# Pairing a minibinder with a strand on an oxidoreductase subunit

An exposed strand poses a chemical problem. Its backbone offers hydrogen bonds, but water already satisfies them, so a binder must replace that water in the right register while fitting its side chains to the surrounding surface. Here the strand belongs to the gamma subunit of a 2-oxoacid:ferredoxin oxidoreductase from Synergistales, and the binder is a 67-residue miniprotein.

Target sequence: MRYEVIFAGIGGQGVILAGTLLGEAAVRCGLKATQTQAYGVSARGGFTKTDLIVSDEEILYPYSLNPNLIIALAEEAFMRYIDVNGDACKVIYDSGLIDVKSIGFSLDKRFVGVPITNIAVELGSPRSVNILSLGIAASFIKDISFDALRETLSETFSANALEKNIEALSKGIELGRSML

Starting binder: DFSKVKFIIFNPGKKKATFDLDDEEDKENFLDKLKKSLLKIINDDDDDDDDDDDDDFIKLIKRLLGL

Backbone model:
């Protein structure tokens, strides 16, 4: 198995952490992973992305050349992936923050709007947009278990933040499964 | 286009290996690891004396990684 994911946004949205947690959960399941972390010229408000490759085989080239999934959390990030090639790539974008009609692009079946920020607010955890996105991505990788993801969160978040991030993770998994 | 790039390798039962490309030692170690991995694929038959400095091969790897 091999799965390639890009989390893309701007600084402050935690896209790098979402990628790191996915890689750590993958190794808990006996998988291999590589991560590329890339930051724009500004750590706040600049384009930021992370490429995750998860595989049961050795990963020789750590850059995602043929992503299966792109999650875009800001308009700037979304605009960099509007010309994705191939029918196998799905682009999930935060439809609560990105108004594709105002951008003037005709979207095909590869693009799926999910109001990720609005859902995180409804859960009472607007800071968990990245973990909700992690849950969506992990739902497409059947070899990564919920227990591995939960254990990874428990090592990362304090007790005060952990419950809300587990709730966001669970919701992201539910949302991703509804897209299958 | 990026001011900062890192590569991280996750393996079961091992600590993750992080390569900060702003650090010259990490950059060289990462490129050497990648060169050895690609040469294993290309050669398929093992020739362990491939220790020569191949600047053209390293340039190709850097281009593929966007360095």
């Amino acid at each position: 198995m091999r799965y390639e994911v890009i989390f893309a946004g701007i600084g402050g949205q935690g896209v790098i952490l979402a990628g790191t947690l996915l890689g750590e959960a993958a190794v808990r399941c006996g998988l291999k992973a590589t991560q590329t972390q890339a930051y724009g010229v500004s750590a706040r408000g600049g384009f930021t992305k992370t490429d995750l490759i998860v595989s049961d085989e050795e990963i020789l080239y750590p850059y995602s050349l043929n992503p299966n999934l792109i999650i875009a959390l800001a308009e700037e990030a979304f605009m960099r992936y509007i010309d994705v090639n191939g029918d196998a790539c799905k682009v999930i974008y935060d439809s609560g923050l990105i108004d594709v009609k105002s951008i003037g692009f005709s979207l095909d079946k590869r693009f799926v709007g999910v109001p990720i920020t609005n859902i995180a607010v409804e859960l009472g955890s607007p800071r968990s947009v990245n973990i909700l996105s992690l849950g969506i991505a992990a739902s497409f990788i059947k070899d990564i278990s919920f227990d591995a993801l939960r254990e990874t969160l428990s090592e990362t978040f304090s007790a005060n933040a952990l419950e809300k991030n587990i709730e966001a993770l669970s919701k992201g998994i539910e949302l991703g499964r509804s897209m299958l | 286009d990026f001011s900062k790039v890192k590569f991280i390798i996750f393996n079961p039962g091992k600590k993750k290996a992080t390569f900060d490309l702003d650090d010259e030692e990490d950059k060289e170690n990462f490129l050497d690891k990648l060169k050895k991995s690609l040469l294993k694929i290309i050669n398929d038959d093992d020739d362990d004396d491939d220790d020569d400095d191949d600047d053209d091969f390293i340039k190709l790897i850097k281009r593929l990684l966007g360095l």

Every structure and binding verdict here is a computed prediction, not a measurement.

The binder's first strand pairs with target A33 through Y39, while its two helices meet the target loop around L60 and Y61. Each candidate is compared with the parent, the best design so far.

## The paired strand and its flanking loops

Does F10T weaken or strengthen binding to the target?

Prediction: It weakens it. Binder F10 hydrogen-bonds through its backbone to target A33 and rests its ring against G23, E24, V27, A33 and Q35. The candidate has no reliable modelled pose, but threonine is probably too small and polar to cover this patch.

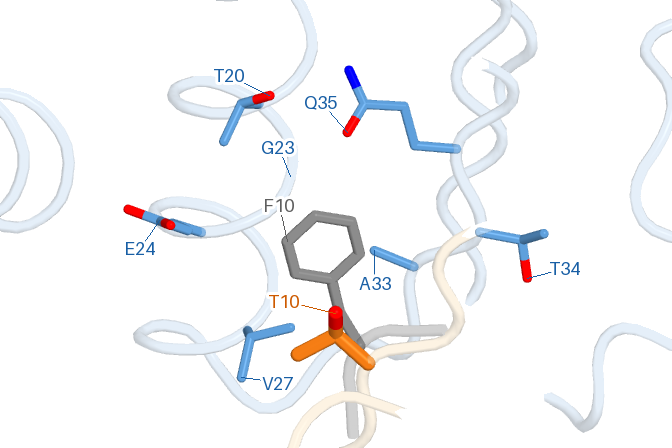
F10T near target G23, E24 and V27, with the old side chain gray, the new one orange and target residues blue. These views use one predicted model apiece and draw its polar contacts as dashes; the text follows the consensus of the predictions, so the two can differ.

Which binds more strongly, F10I or the parent?

Prediction: The parent. Isoleucine keeps the position hydrophobic, yet its placement is also uncertain. Glycine leaves room on a helix surface, and a flat ring may fill the space over target G23 better than a branched chain.

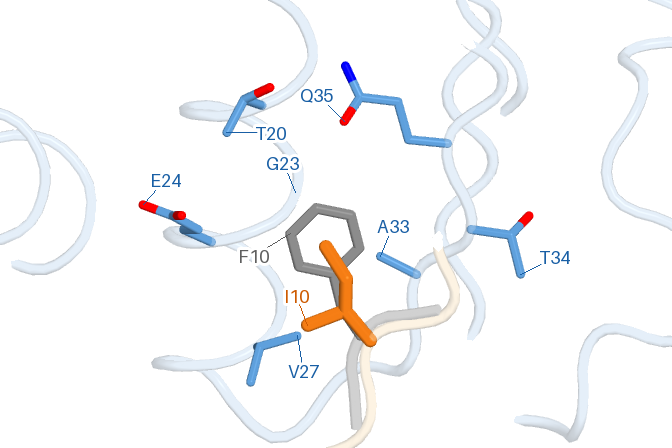
F10I beside target G23, V27 and A33.

Which way does P12K move binding?

Prediction: Downward. Binder P12 sits in the loop after the strand, against target G30 and L31. The variant cannot be placed confidently; flexible lysine may sacrifice both the proline's snug fit and its restraint on the backbone.

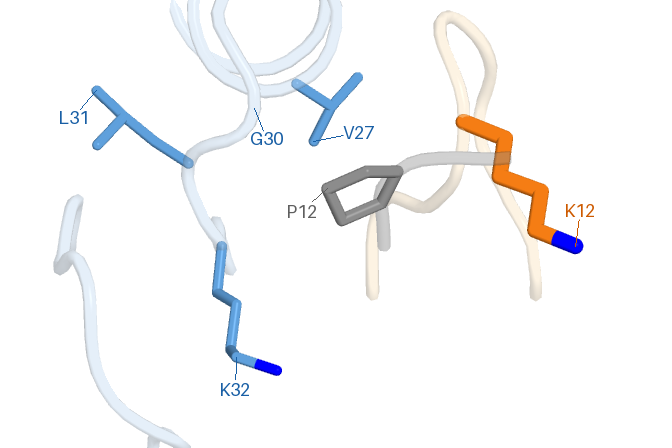
P12K near target G30, L31 and K32.

Is K4F worth pursuing for binding?

Prediction: No, it binds worse. Binder K4 pairs with the backbone of target Y39 and lies against that residue. Phenylalanine could in principle stack there, but no dependable pose emerges, so the cause stays open.

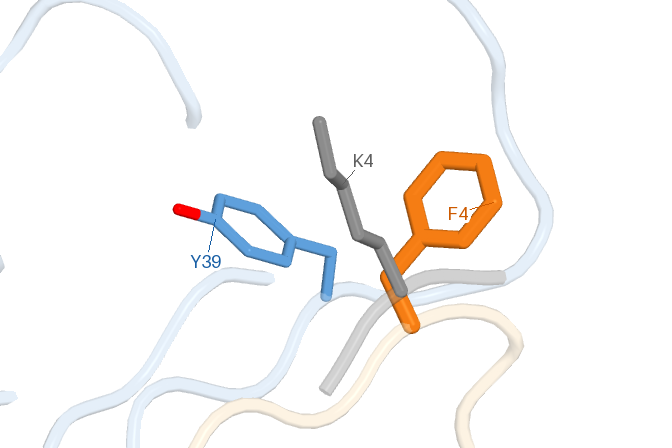
K4F beside target Y39.

Does F2E+I9K+F30Y strengthen or weaken binding?

Prediction: It weakens it. In the parent, binder F2 nestles among target A38, Y39, F47 and K49, I9 grazes A33 and T34, and F30 meets P62. All three become more polar, which may hinder burial, but the pose is uncertain and no single mutation can be blamed.

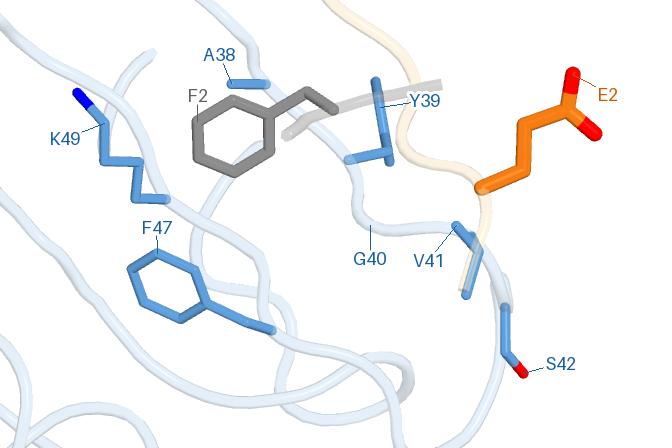
F2E laid onto the parent's pose, near target A38, Y39, F47 and K49.

## The first helix and target L60

How does L38Y rank against the parent?

Prediction: The variant appears far stronger. Binder L38, in the first helix, has no consistent target contact, and the tyrosine only brushes target L60. Elsewhere, binder L34 gains contact with target L60, and binder I61 with target Y61. The larger ring may help indirectly, by reseating the helices against this loop. L38Y is carried forward in the new parent.

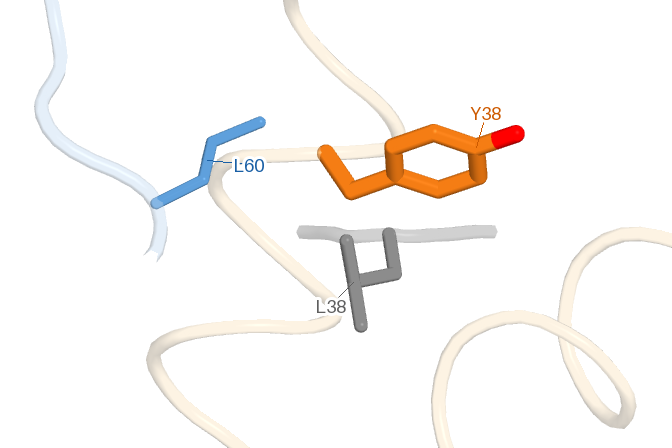
L38Y beside target L60.

## Along the strand to the proline loop

In which direction does P12D shift binding?

Prediction: Sharply downward. Binder P12 now touches target G30, L31 and K32. Aspartate might seem a partner for that lysine, but the model finds no convincing pose. Both charges have now fared poorly here, suggesting that losing proline is the shared cost.

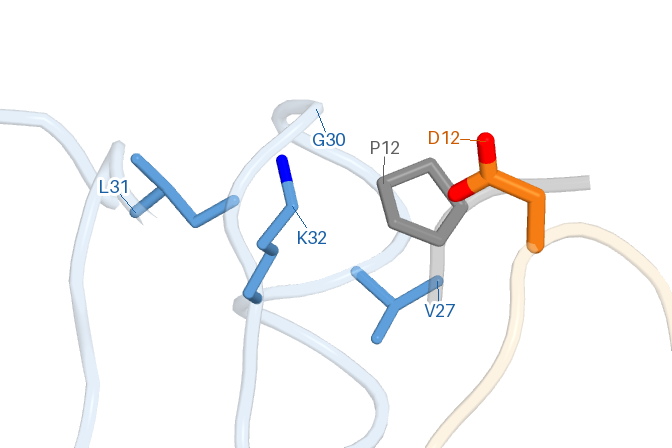
P12D near target G30, L31 and K32.

Is K6T+I9M+F10H worth pursuing?

Prediction: No, it binds much worse. In the parent's strand, K6 pairs with the backbone of target Q37, I9 skims A33 and T34, and F10's patch now includes T20. Histidine is a smaller, more polar ring and a plausible culprit, though simultaneous changes and an unresolved pose prevent a firm assignment.

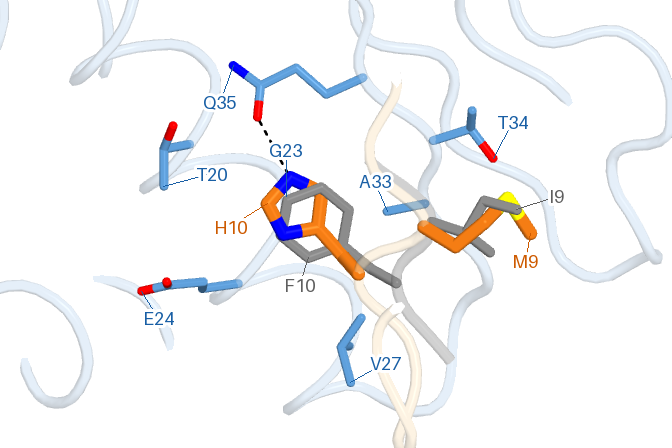
F10H and I9M near target G23, V27, A33 and T34.

Does S3F weaken or strengthen binding?

Prediction: It weakens it. Binder S3 hydrogen-bonds to the backbones of target Y39 and G40. Phenylalanine gives up those bonds to lie against Y39, G40 and F47, while neighboring binder F2 loses A38, Y39 and F47. Binder L64 picks up target Y63. The new ring seems to displace the old one instead of adding to it, though that alone may not explain the drop.

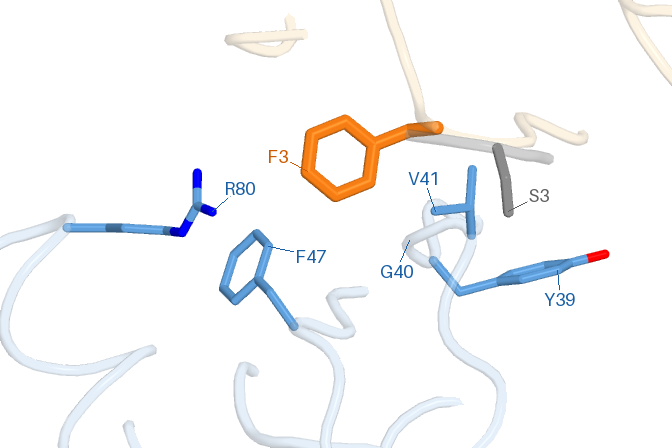
S3F near target Y39, G40 and F47.

Between P12T and the parent, which binds more strongly?

Prediction: The parent, by a wide margin. Threonine touches target V27 in place of proline's contacts with G30, L31 and K32, and distant binder L65 loses target P62. Even an uncharged replacement costs, which supports a role for proline's shape and rigidity.

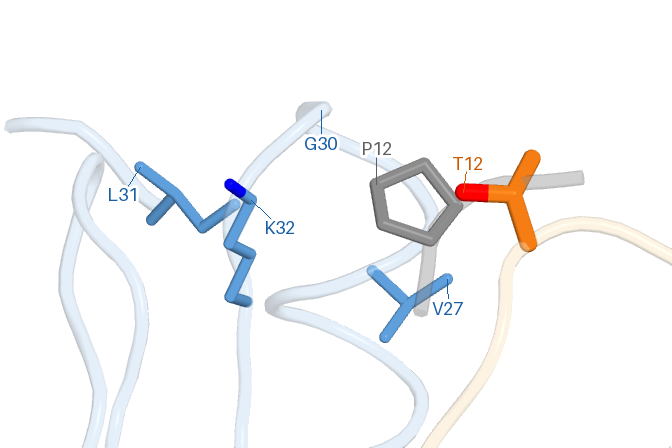
P12T near target V27, G30, L31 and K32.

## The helices and the loop between them

What does F2R+L34A+L64A do to binding?

Prediction: Binding deteriorates greatly. The mutations remove the binder's ring near target Y39 and F47, plus helix leucines that contact target L60 and Y61, respectively. No trustworthy pose remains. Alanine has little reach, so lost nonpolar contact is a reasonable, unisolated explanation.

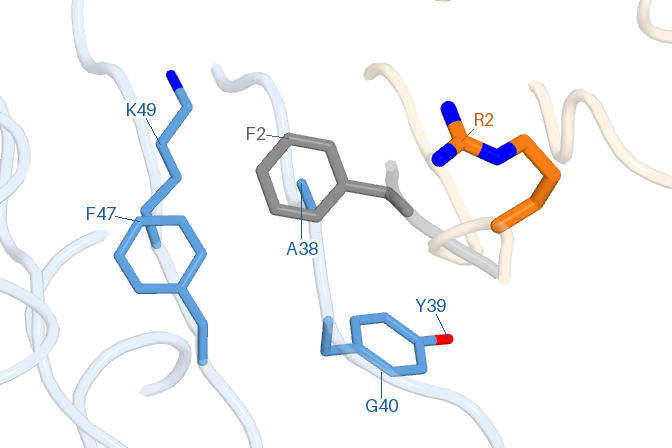
F2R near target A38, Y39, F47 and K49.

Is F57Y+L64Q+L65F worth pursuing?

Prediction: Yes, it binds far better. All three sit in the binder's second helix. Y57 keeps phenylalanine's contact with target L60, adds a hydrogen bond to its backbone and reaches Y61. Q64 trades leucine's packing and hydrogen bond at target Y61 for contact with Y63. F65 leaves Y61 but keeps P62 and Y63.

Other contacts shuffle too: binder L34 moves from target L60 to P62, which binder F30 releases. Aromatic rings and a hydroxyl plausibly suit a loop that exposes tyrosines and backbone, but the credit belongs to the set. All three mutations join the parent.

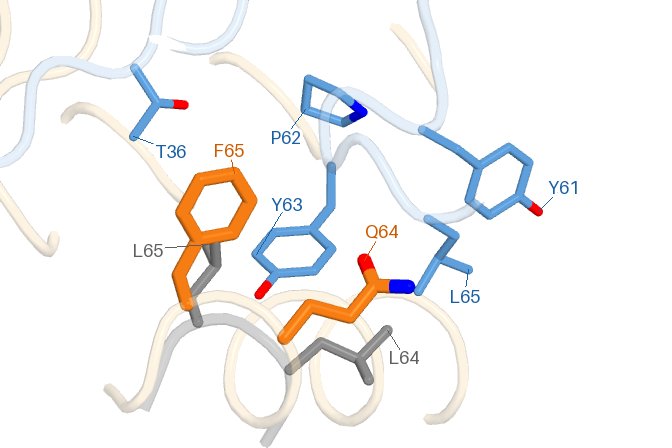
L65F and L64Q near target Y61, P62 and Y63.

Does D46G weaken or strengthen binding?

Prediction: Neither; it holds steady. Position 46 lies in the binder's acidic loop, and neither residue makes a lasting target contact. The parent stays.

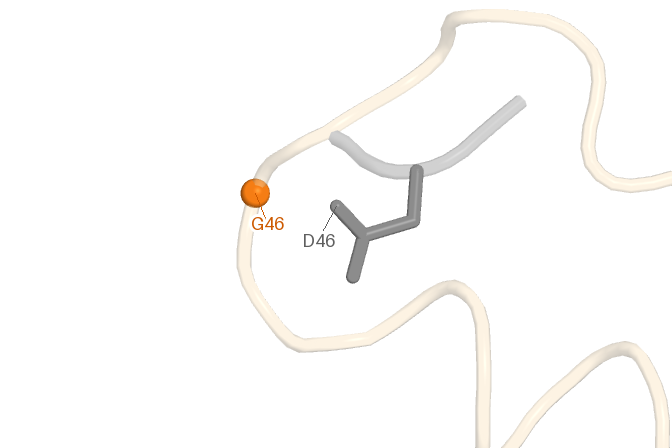
D46G, with the old binder laid onto the new pose and no target residue close enough to draw.

## Side chains on the strand and first helix

How does F2I+F7W+F10W rank against the parent?

Prediction: The parent binds much more strongly. Binder I2 keeps only target A38 from phenylalanine's pocket. W7 retains T34 and P62 but loses T36, while W10 keeps the old patch and adds T34. Several contacts appear elsewhere, including a backbone bond from binder D1 to target V41, and binder L60 loses target Y61. The bulky tryptophans may strain the fit, but the contacts do not single out a cause.

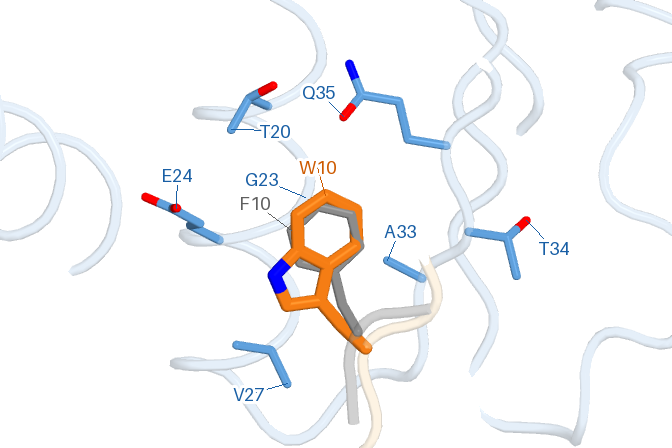
F10W near target T20, G23, V27 and T34.

Which way does I41V move binding?

Prediction: There is no real change. In the binder's first helix, valine preserves isoleucine's contact with target L60 and also touches E58. The slightly smaller hydrophobe seems sufficient, and the parent keeps I41.

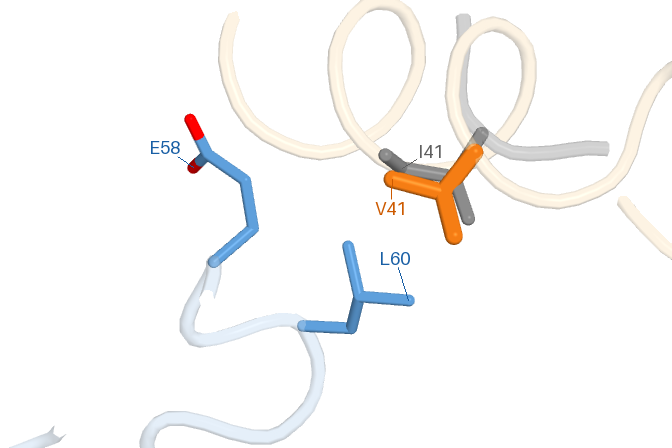
I41V beside target E58 and L60.

## The N-terminus and its neighbors

Is F2I+S3H+F65Y worth pursuing?

Prediction: No, it binds much worse. Binder I2 again holds only target A38. H3 keeps the backbone bond with Y39 but loses serine's contacts with G40 and V41. Y65 gains hydrogen bonds to target T36 and the P62 backbone, while giving up packing against P62. New hydrogen bonds must repay the cost of shedding water, so they need not help. F2I appears in another large loss, but never alone.

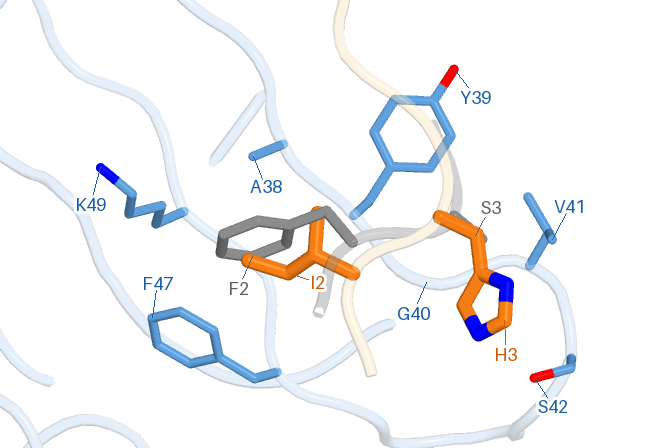
F2I and S3H near target A38, Y39, G40 and F47.

Does F2N+L34M+K35R weaken or strengthen binding?

Prediction: Neither; it is about level. Binder N2 leaves the aromatic pocket and merely grazes target G40 and V41, and S3 loses its hydrogen bonds. M34 keeps target P62 and adds L60, while position 35 stays off the interface. Either methionine compensates or the N-terminal contacts matter less than they appear to. The parent is retained.

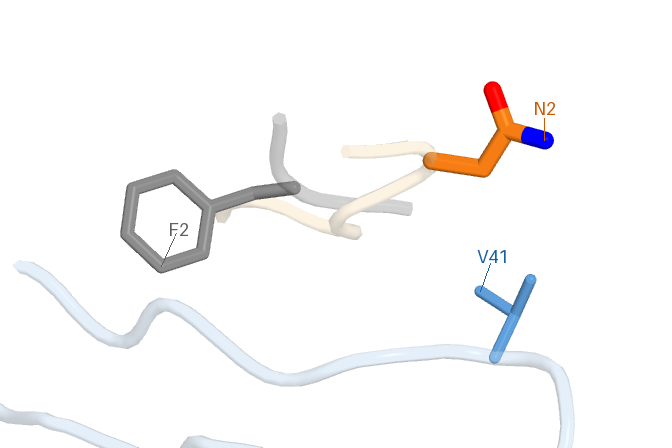
F2N near target V41, with the old binder laid onto the new pose.

Which binds more strongly, S3F+K4R+I8T or the parent?

Prediction: They look equivalent. Binder F3 again trades serine's hydrogen bonds for F2's place near target Y39 and F47, while F2 now pairs with the V41 backbone. R4 preserves lysine's contacts with Y39. T8 keeps the backbone bond to Q35 but loses packing against Q35 and Q37. Binder L60 and I61 gain target Y63. S3F was costly alone on an earlier parent, so its effect seems to depend on context. These mutations are not carried forward.

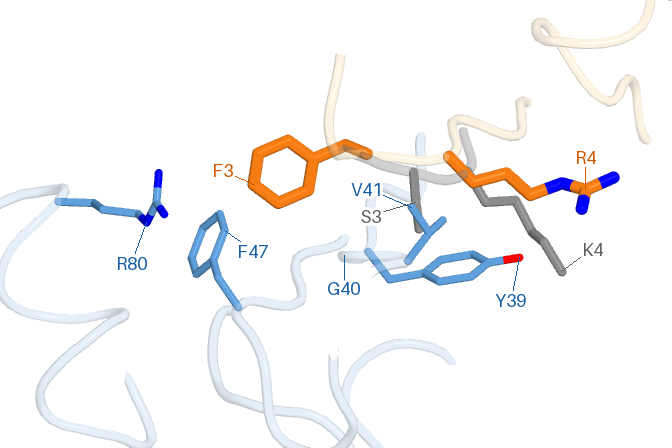
S3F and K4R near target Y39, G40 and F47.

## The assembled interface

The best design is L38Y+F57Y+L64Q+L65F. It has a confidently modelled interface and is predicted to bind far better than the start.

Final binder: DFSKVKFIIFNPGKKKATFDLDDEEDKENFLDKLKKSYLKIINDDDDDDDDDDDDDYIKLIKRQFGL

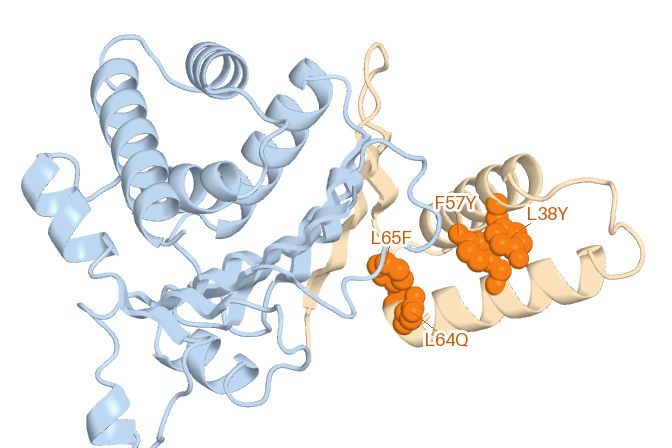
The final complex, with the target pale blue, the binder pale orange and side chains that differ from the start as orange spheres.

## What this target wants

The predictions favor a binder strand paired with target A33, Q35, Q37 and Y39, with phenylalanine at binder position 10 over G23 and V27, and proline at 12 against G30 and L31. Avoid shrinking F10 or replacing P12; histidine and tryptophan at 10 also fared poorly, though only in combinations.

Against the target loop from L60 to Y63, they favor tyrosine at binder 38, probably as indirect support, and Y57, Q64 and F65 as a set. Medium-sized hydrophobes suit binder positions 34 and 41.

Near target Y39, F2, S3 and K4 are a sound default, although some combinations replace them without predicted cost. Avoid adding a lone phenylalanine at 3 or 4, and do not assume that extra contacts mean better predicted binding.